# Refining a three-helix minibinder against hypoxanthine-guanine phosphoribosyltransferase

The target is hypoxanthine-guanine phosphoribosyltransferase from a Gammaproteobacteria bacterium, an enzyme that salvages purine bases. The binder is a 65-residue minibinder with three helices. The structures and the binding changes described here are what a computational model predicts; none of them has been observed in an experiment.

Target sequence: MNIKDALSIHASSTVLFEQQEIDNGIKSLAGIMQPLIEDKFPLVLCVMNGGLYFTGQLVRHWQFPLTLDYVHATRYRLSTLGSDVVWKAYPQNEIKDRHIVVVDDIFDQGYTLQDIKNYCIKQGAKSVTNCFLIRKSHTRKKADIEADYAALECGDLYIYGNGMDYKGHFRNLIDIYAVDDEHNPHS

Starting design: MSKEEKFEKRLARQLRRALRARGMSPERARAEAERIAKQVAPLGSGYDLSEDDLREVAEQVAKHF

In silico complex, binder last:
């Protein structure tokens, strides 16, 4: 994608959430979760790369002991047979007997989350909680799992910004944008 | 004017032209062009884009209206 294409896509996109609304949603979410995890010495797993910006914005509200680590697991979208999750990086901290908090950008179909949860359980996690910057509402096929927490909600839109990408781009934008239907890769 | 403000004005002009060419009223074309140019300028103002480049962007955007 060249710069003219990038500007055209962004020019036709609609602001879905501005920085203030995002910040307020994250602060509220952090407050809700804190009493549940503050005495657990949680292992917080950032799901890369999309979860990076959200995780940083979230954990600064958590002024209690925690370990921050990451995983890199991505669903292979060309498969028609369901969830093929590819692992590029595993946690560097031991999972056994830990309270795990999985943090990612979007809850859409849940396949990546399901695979990460299954991995943590297999490794002996004491508990696994998840949270997302955004939960999408839609009727498409989903894994048998739900988001435990989300800072924001939206419909079935293709979104980018605040860590979320459009074809690898725009993760760094402050606001969250919805892509116009013409540029939506699923329409 | 800042580099970003100059870019914004250049893009807004091209957007107004493209939107008017597709039948949009002068008042609506100005409002949409200003809104869109303001959204795009932070991303694009660091590039040495020609008027032809900005026209191409504006024409692609106008197709959505």
């Amino acid at each position: 994608m060249n710069i003219k294409d990038a500007l055209s896509i962004h020019a036709s996109s609609t602001v879905l959430f501005e920085q203030q609304e995002i910040d307020n949603g994250i602060k509220s979410l952090a407050g809700i979760m804190q009493p549940l995890i503050e005495d657990k010495f949680p292992l917080v797993l950032c799901v890369m790369n999309g979860g990076l910006y959200f995780t940083g914005q979230l954990v600064r509200h958590w002024q209690f002991p925690l370990t921050l680590d990451y995983v890199h697991a991505t669903r292979y979208r060309l498969s028609t047979l369901g969830s093929d999750v590819v692992w590029k990086a595993y946690p560097q901290n031991e999972i056994k007997d830990r309270h795990i908090v999985v943090v990612d950008d979007i809850f859409d179909q849940g396949y990546t989350l399901q695979d990460i949860k299954n991995y943590c359980i297999k490794q002996g996690a004491k508990s696994v909680t998840n949270c997302f910057l955004i939960r999408k509402s839609h009727t498409r096929k989903k894994a048998d799992i739900e988001a435990d927490y989300a800072a924001l909600e939206c419909g079935d839109l293709y979104i980018y910004g605040n860590g979320m990408d459009y074809k690898g781009h725009f993760r760094n934008l402050i606001d969250i944008y919805a892509v116009d239907d013409e540029h939506n890769p699923h329409s | 004017m800042s580099k970003e403000e100059k870019f914004e004005k250049r893009l807004a002009r091209q957007l107004r032209r493209a939107l008017r060419a597709r039948g949009m009223s002068p008042e609506r074309a100005r409002a949409e062009a200003e809104r869109i140019a303001k959204q795009v300028a932070p991303l694009g103002s660091g590039y040495d884009l020609s008027e032809d480049d900005l026209r191409e962007v504006a024409e692609q955007v106008a197709k959505h209206f």

## The site

Most of the target's surface here comes from helical residues: I3, K4, A6, L7, S8, H10, A11 and S12. Y177 and V15 lie in strands, while S13, F170, L173, D180, E182 and H183 lie in loops. The site is therefore mixed, with a greasy centre around L7 and A11, a positive charge at K4, and acidic residues at D180 and E182.

In the starting model, the binder's helix 2 covers the centre. I36 and V40 rest on A11, V40 also touches L7, and L43 reaches H10, F170 and L173. Q39 hydrogen-bonds through its side chain to the backbone of H10 and S13. In the loop after helix 2, Y47 covers I3. On helix 3, D53 and E56 form salt bridges with K4, V57 contacts K4 and L7, and H64 sits among S12, D180, E182 and H183.

## Q39Y

The first mutant puts tyrosine in place of Q39, in the middle of helix 2. It is a far poorer predicted binder than the starting design, which remains the working design. Q39 hydrogen-bonds to the backbone of H10 and S13 and lies against H10 and Y177. For Y39 the model gives no reliable placement, so its contacts cannot be read. A likely reason for the loss is that a bulky, rigid ring suits this spot less well than slim, flexible glutamine.

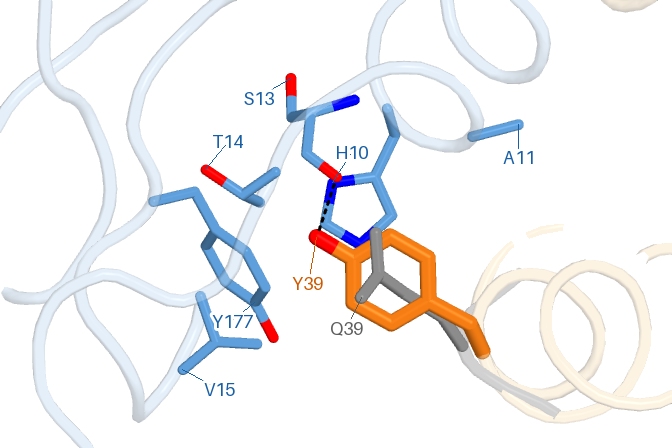
Q39Y beside target residues H10, A11, S13, T14, V15 and Y177, with the old side chain in gray, the new one in orange and the target's residues in blue. The close-ups each come from a single predicted structure, whose polar contacts are dashed; the discussion ignores those that don't recur across predictions.

## I36V/Q39T/Q60T

This mutant shortens two helix 2 side chains, I36 and Q39, and also changes Q60 on helix 3 to threonine. The combination is predicted to be strongly deleterious, and the working design stays the same. Before the changes, I36 covers A11, Q39 makes its backbone hydrogen bonds, and Q60 only grazes S8. None of the three new side chains is placed with confidence. Valine and threonine are smaller than what they replace, so lost reach may contribute, but the three effects cannot be separated.

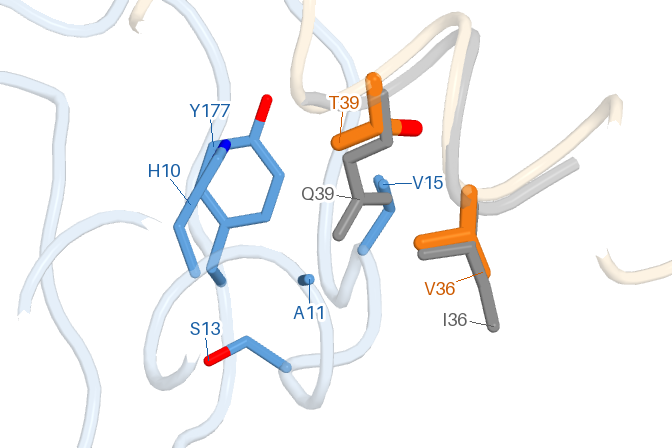
Q39T and I36V beside target residues H10, A11, S13, V15 and Y177.

## V61Q

Here a single change on helix 3 swaps V61 for glutamine. The mutant is less likely to bind, by the model, and is not kept. V61 makes only light contact with S8 and A11, and the position of Q61 is uncertain. The probable cost is polarity: glutamine's amide needs hydrogen-bonding partners, and the methyl group of A11 offers none.

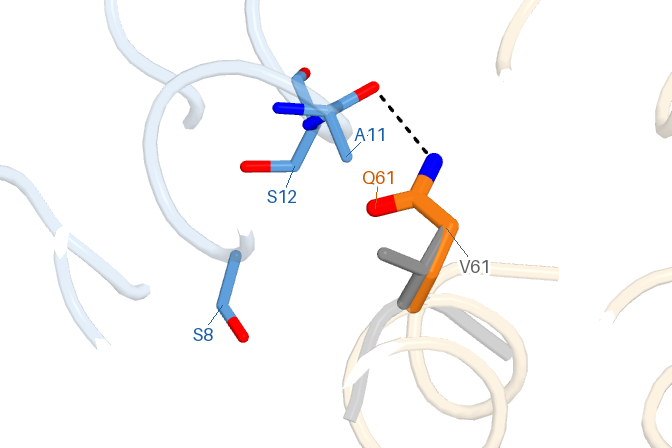
V61Q beside target residues S8, A11 and S12.

## Q39M/D53E/H64S

The next mutant joins a change on helix 2, Q39M, to two on helix 3, D53E and H64S. Taken together they are predicted to be roughly neutral, and the working design is unchanged. M39 gives up the backbone hydrogen bonds but lies against H10, A11 and Y177. E53 still touches K4 but loses the modelled salt bridge. S64 keeps a hydrogen bond to E182 and gives up the wider contacts of H64. Gains and losses may offset one another, though the contacts do not show which change does what.

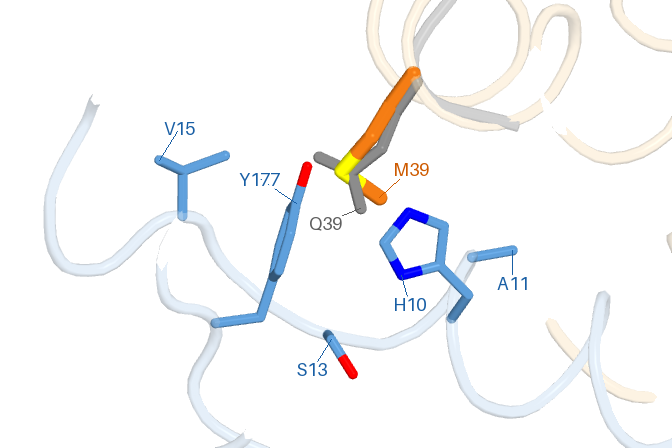
Q39M beside target residues H10, A11, S13, V15 and Y177.

## Q39F/Q60Y/H64Y

This mutant places three aromatic residues at once: F39 on helix 2, and Y60 and Y64 on helix 3. The model predicts a large loss, so the working design stands. The original Q39 and H64 both hydrogen-bond to the target, while Q60 has only slight contact with S8. No trustworthy position emerges for any of the new rings. Crowding by three larger side chains is a reasonable inference, but the share of each is unknown.

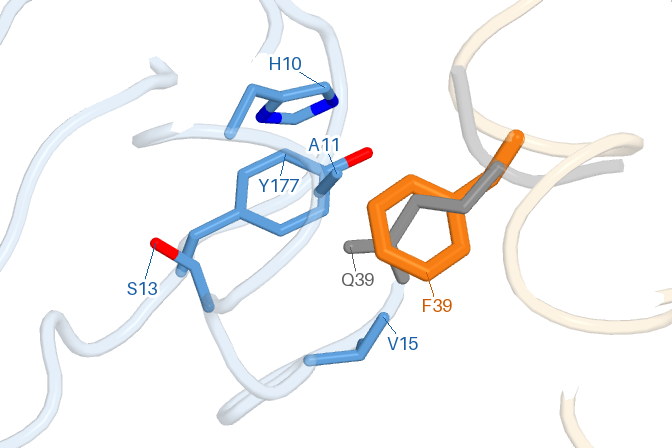
Q39F beside target residues H10, A11, S13, V15 and Y177.

## Q60H/V61N/H64Y

All three changes in this mutant fall on helix 3, where Q60 becomes histidine, V61 asparagine and H64 tyrosine. Binding is predicted to weaken greatly, and the mutant is set aside. Q60 and V61 begin with light contacts, whereas H64 has a rich set: it touches S12, E182 and H183 and hydrogen-bonds to D180, E182 and H183. The model cannot settle where the replacements go. N61 again brings a polar amide close to A11, which may be part of the problem, but the combination hides its weight.

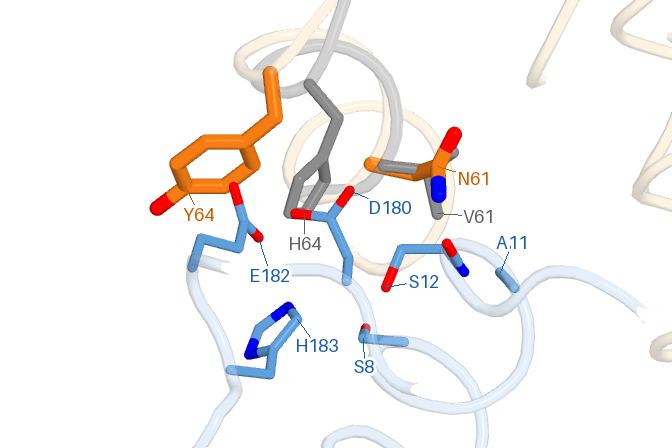
H64Y and V61N beside target residues S8, A11, S12, D180, E182 and H183.

## L43A/Y47R

This mutant trims L43, near the end of helix 2, to alanine and turns Y47, in the following loop, into arginine. It is a much poorer predicted binder, and the working design is retained. L43 covers H10, F170 and L173, and Y47 covers I3; neither replacement has a dependable pose. Both changes remove greasy surface that faces greasy target residues, which plausibly explains the loss, although their separate costs are not known.

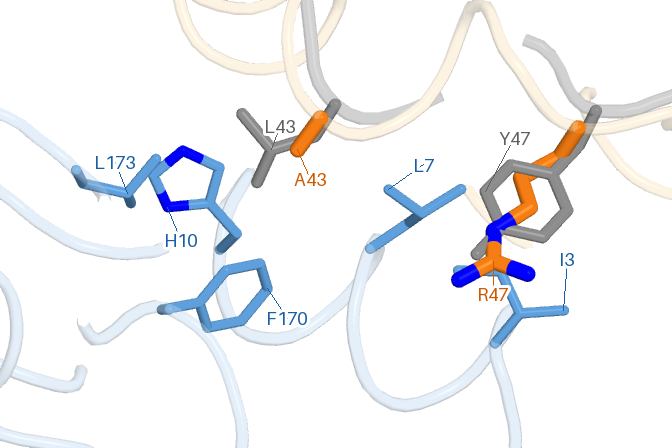
L43A and Y47R beside target residues I3, L7, H10, F170 and L173.

## L43F/Y47F/Q60D

Two phenylalanines, F43 on helix 2 and F47 in the loop, come together with an aspartate at position 60 on helix 3. The mutant is predicted to be beneficial and becomes the new working design. F43 keeps the contacts of L43 with H10, F170 and L173 and adds A6 and L7. F47 still covers I3, without tyrosine's hydroxyl. D60 hydrogen-bonds to S8, which Q60 only brushed. V40 loses its contact with L7. The larger greasy surface of F43 is a plausible contributor, but the trial does not isolate it.

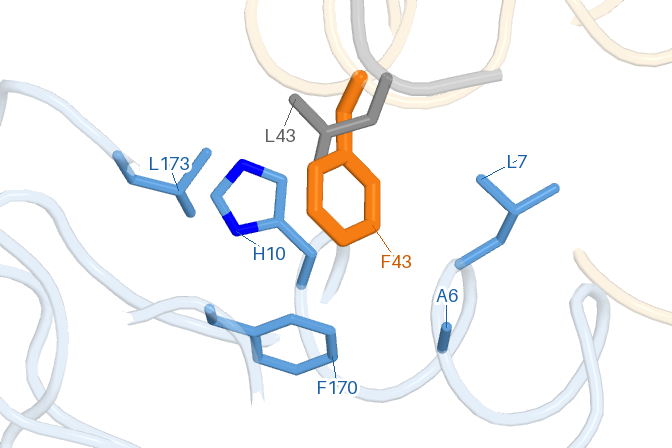
L43F beside target residues A6, L7, H10, F170 and L173.

## F43T

One change is made to the new working design: F43 becomes threonine. The predicted loss is large, and F43 stays. F43 touches A6, L7, H10, F170 and L173, while T43 has no confident position. Because this mutant differs at one residue only, the loss belongs to this position. Threonine is small and partly polar, so it probably cannot cover the same greasy patch.

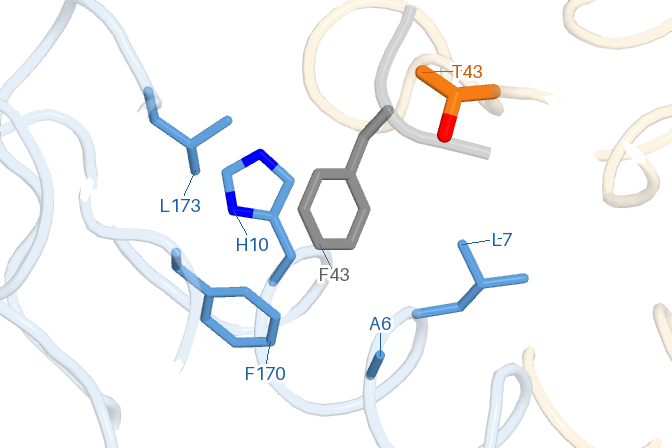
F43T, laid onto the earlier design's pose, beside target residues A6, L7, H10, F170 and L173.

## F43R/F47H/D60E

This mutant changes F43 to arginine, F47 to histidine and D60 to glutamate. It is predicted to be strongly deleterious, and the working design carries on unaltered. The residues replaced are the two phenylalanines, over the L7 patch and I3, and the aspartate that hydrogen-bonds to S8. The model is unsure of all three new placements. A charged arginine among A6, L7, F170 and L173 is a likely burden, though the other two changes may matter as well.

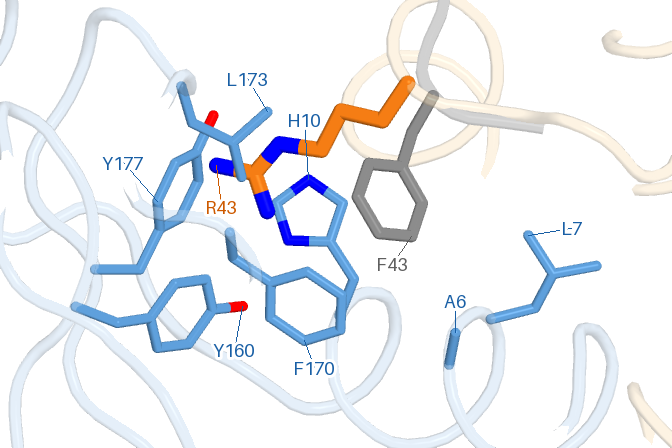
F43R, laid onto the earlier design's pose, beside target residues A6, L7, H10, Y160, F170, L173 and Y177.

## Q39R/H64S

The pair changed here is Q39 on helix 2, to arginine, and H64 on helix 3, to serine. The mutant is a far better predicted binder and becomes the working design. R39 hydrogen-bonds through its side chain to the backbone of H10, A11 and S13, one residue more than Q39, and still lies against Y177. S64 keeps only a hydrogen bond to D180. Elsewhere, F7 gains contact with L7, V40 with H10 and D60 with S8. Arginine's long side chain, rich in hydrogen-bonding groups, may account for some of the gain, but the two changes are not separated.

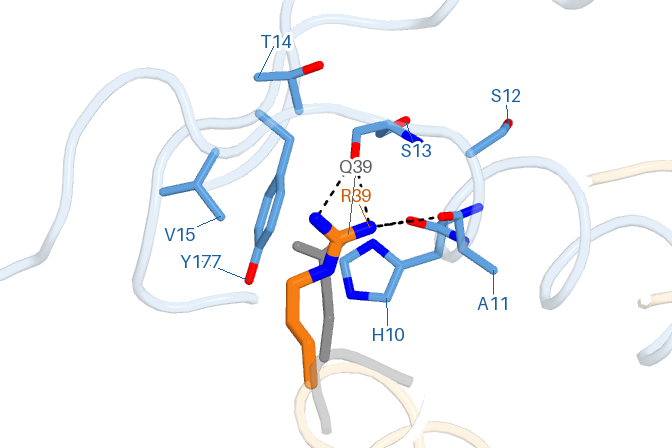
Q39R beside target residues H10, A11, S12, S13, T14, V15 and Y177.

## L11F

A single change on helix 1 replaces L11 with phenylalanine. It is predicted to strengthen binding, and the mutant is the new working design. L11 has no steady contact with the target, whereas F11 lies on A11. V40 regains L7 and V57 gains S8, while D60 loses its packing against S8. The larger ring probably reaches a greasy surface that leucine leaves uncovered.

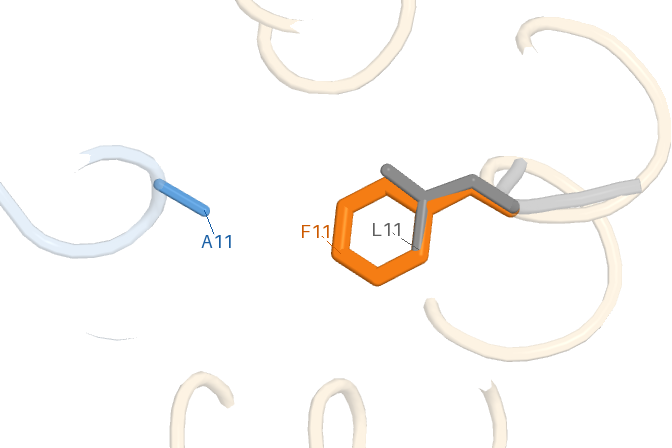
L11F beside target residue A11.

## F11L/L49P

This mutant returns position 11 to leucine and puts proline in place of L49, in the loop before helix 3. The model rates it a poorer binder, and the working design is kept. L11 again lacks a steady target contact. P49 loses the contact L49 had with I3 and only skims L7. V40 and V57 lose their contacts with L7 and S8. Undoing L11F may explain much of the loss, since that change alone was favorable; what proline adds to it is unclear.

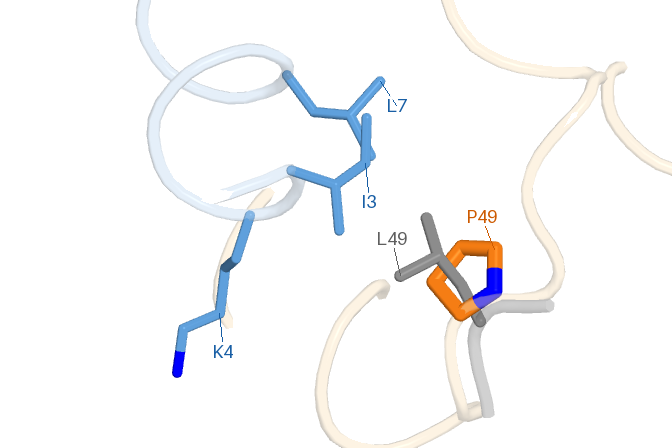
L49P beside target residues I3, K4 and L7.

## F7H/F47L/E56N

Three regions change at once: F7 on helix 1 becomes histidine, F47 in the loop becomes leucine, and E56 on helix 3 becomes asparagine. The mutant is much less likely to bind, by the model, so the working design does not move. H7 has only faint contact with L7, where F7 packed well. L47 still covers I3. N56 has no steady contact, whereas E56 both touches K4 and forms a salt bridge with it. D60 gains a hydrogen bond to S8, evidently not enough to compensate. Loss of the charge pairing with K4 is one likely cause among the three changes.

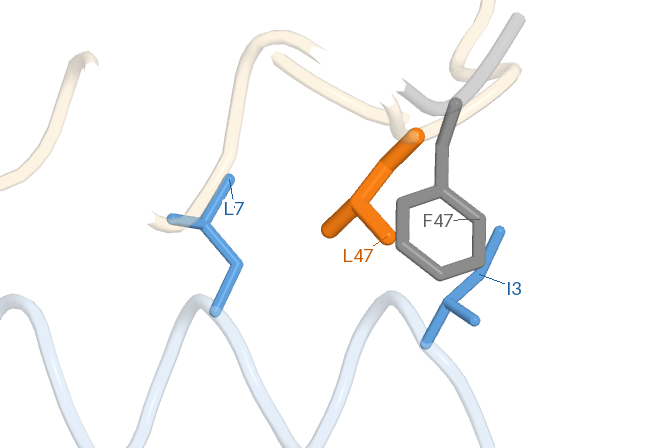
F47L beside target residues I3 and L7.

## V57L

The last mutant makes one change on helix 3, V57 to leucine. It is predicted to be strongly deleterious and is not adopted. L57 keeps L7 and S8 but loses K4. D60 gains a hydrogen bond to S8, yet F7 and V40 lose contact with L7, and R39 loses Y177. Leucine is only slightly larger than valine, so the spread of lost contacts suggests a tight fit here, though the contacts do not fully explain so large a predicted drop.

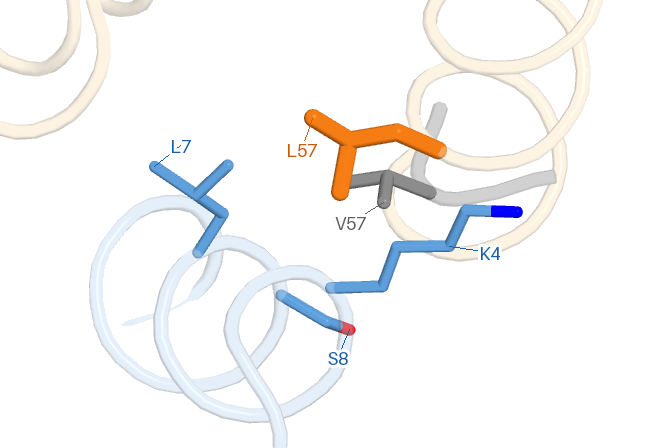
V57L beside target residues K4, L7 and S8.

## The final design

The best design overall is the L11F mutant, which carries L11F, Q39R, L43F, Y47F, Q60D and H64S. It is predicted to bind far better than the starting design, and its modelled interface is confident. In it, D60 hydrogen-bonds to H183, and V61 rests on S8, A11 and S12.

Final design: MSKEEKFEKRFARQLRRALRARGMSPERARAEAERIAKRVAPFGSGFDLSEDDLREVAEDVAKSF

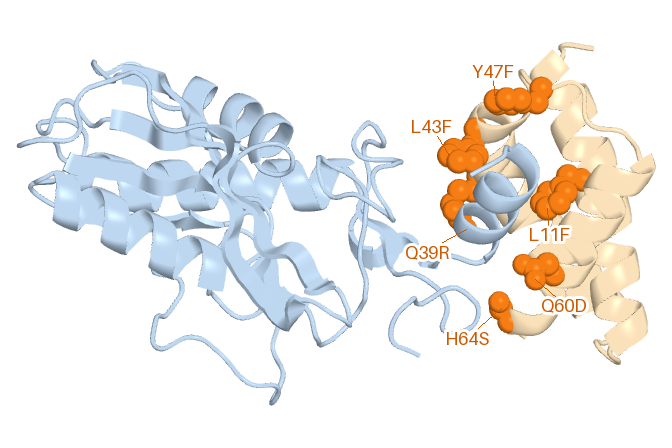
The whole final complex, with the target in pale blue, the binder in pale orange and the side chains that differ from the start as orange spheres.

## What this target wants from a binder

The predictions favor a greasy core on helix 2. Position 43 carries much of it: phenylalanine covers A6, L7, H10, F170 and L173, threonine alone is costly, and alanine and arginine appear only in losing combinations. I36 and V40 support this core over L7 and A11. On helix 1, phenylalanine at position 11 helps by itself, and F7 adds contact with L7.

Position 39 favors a long, flexible side chain, ideally one that hydrogen-bonds to the backbone of H10, A11 and S13. Arginine belongs to the strongest predicted gain, although H64S came with it, and methionine appears in a neutral combination. Tyrosine alone is harmful, and phenylalanine and threonine occur only in losing combinations.

Near I3, the loop favors greasy residues at positions 47 and 49. Arginine and histidine at 47, and proline at 49, are best avoided, though each was tried only alongside other changes. Leucine at 47 keeps the I3 contact, so its own effect remains open.

On helix 3, acidic residues at 53 and 56 suit K4. Valine is preferred at 57, where leucine alone is costly, and at 61, where glutamine alone is harmful. Aspartate at 60 and serine at 64 both belong to the final design, but neither was tested alone. Tyrosine at 64 appears only in losing combinations, so a small polar residue is the safer choice there.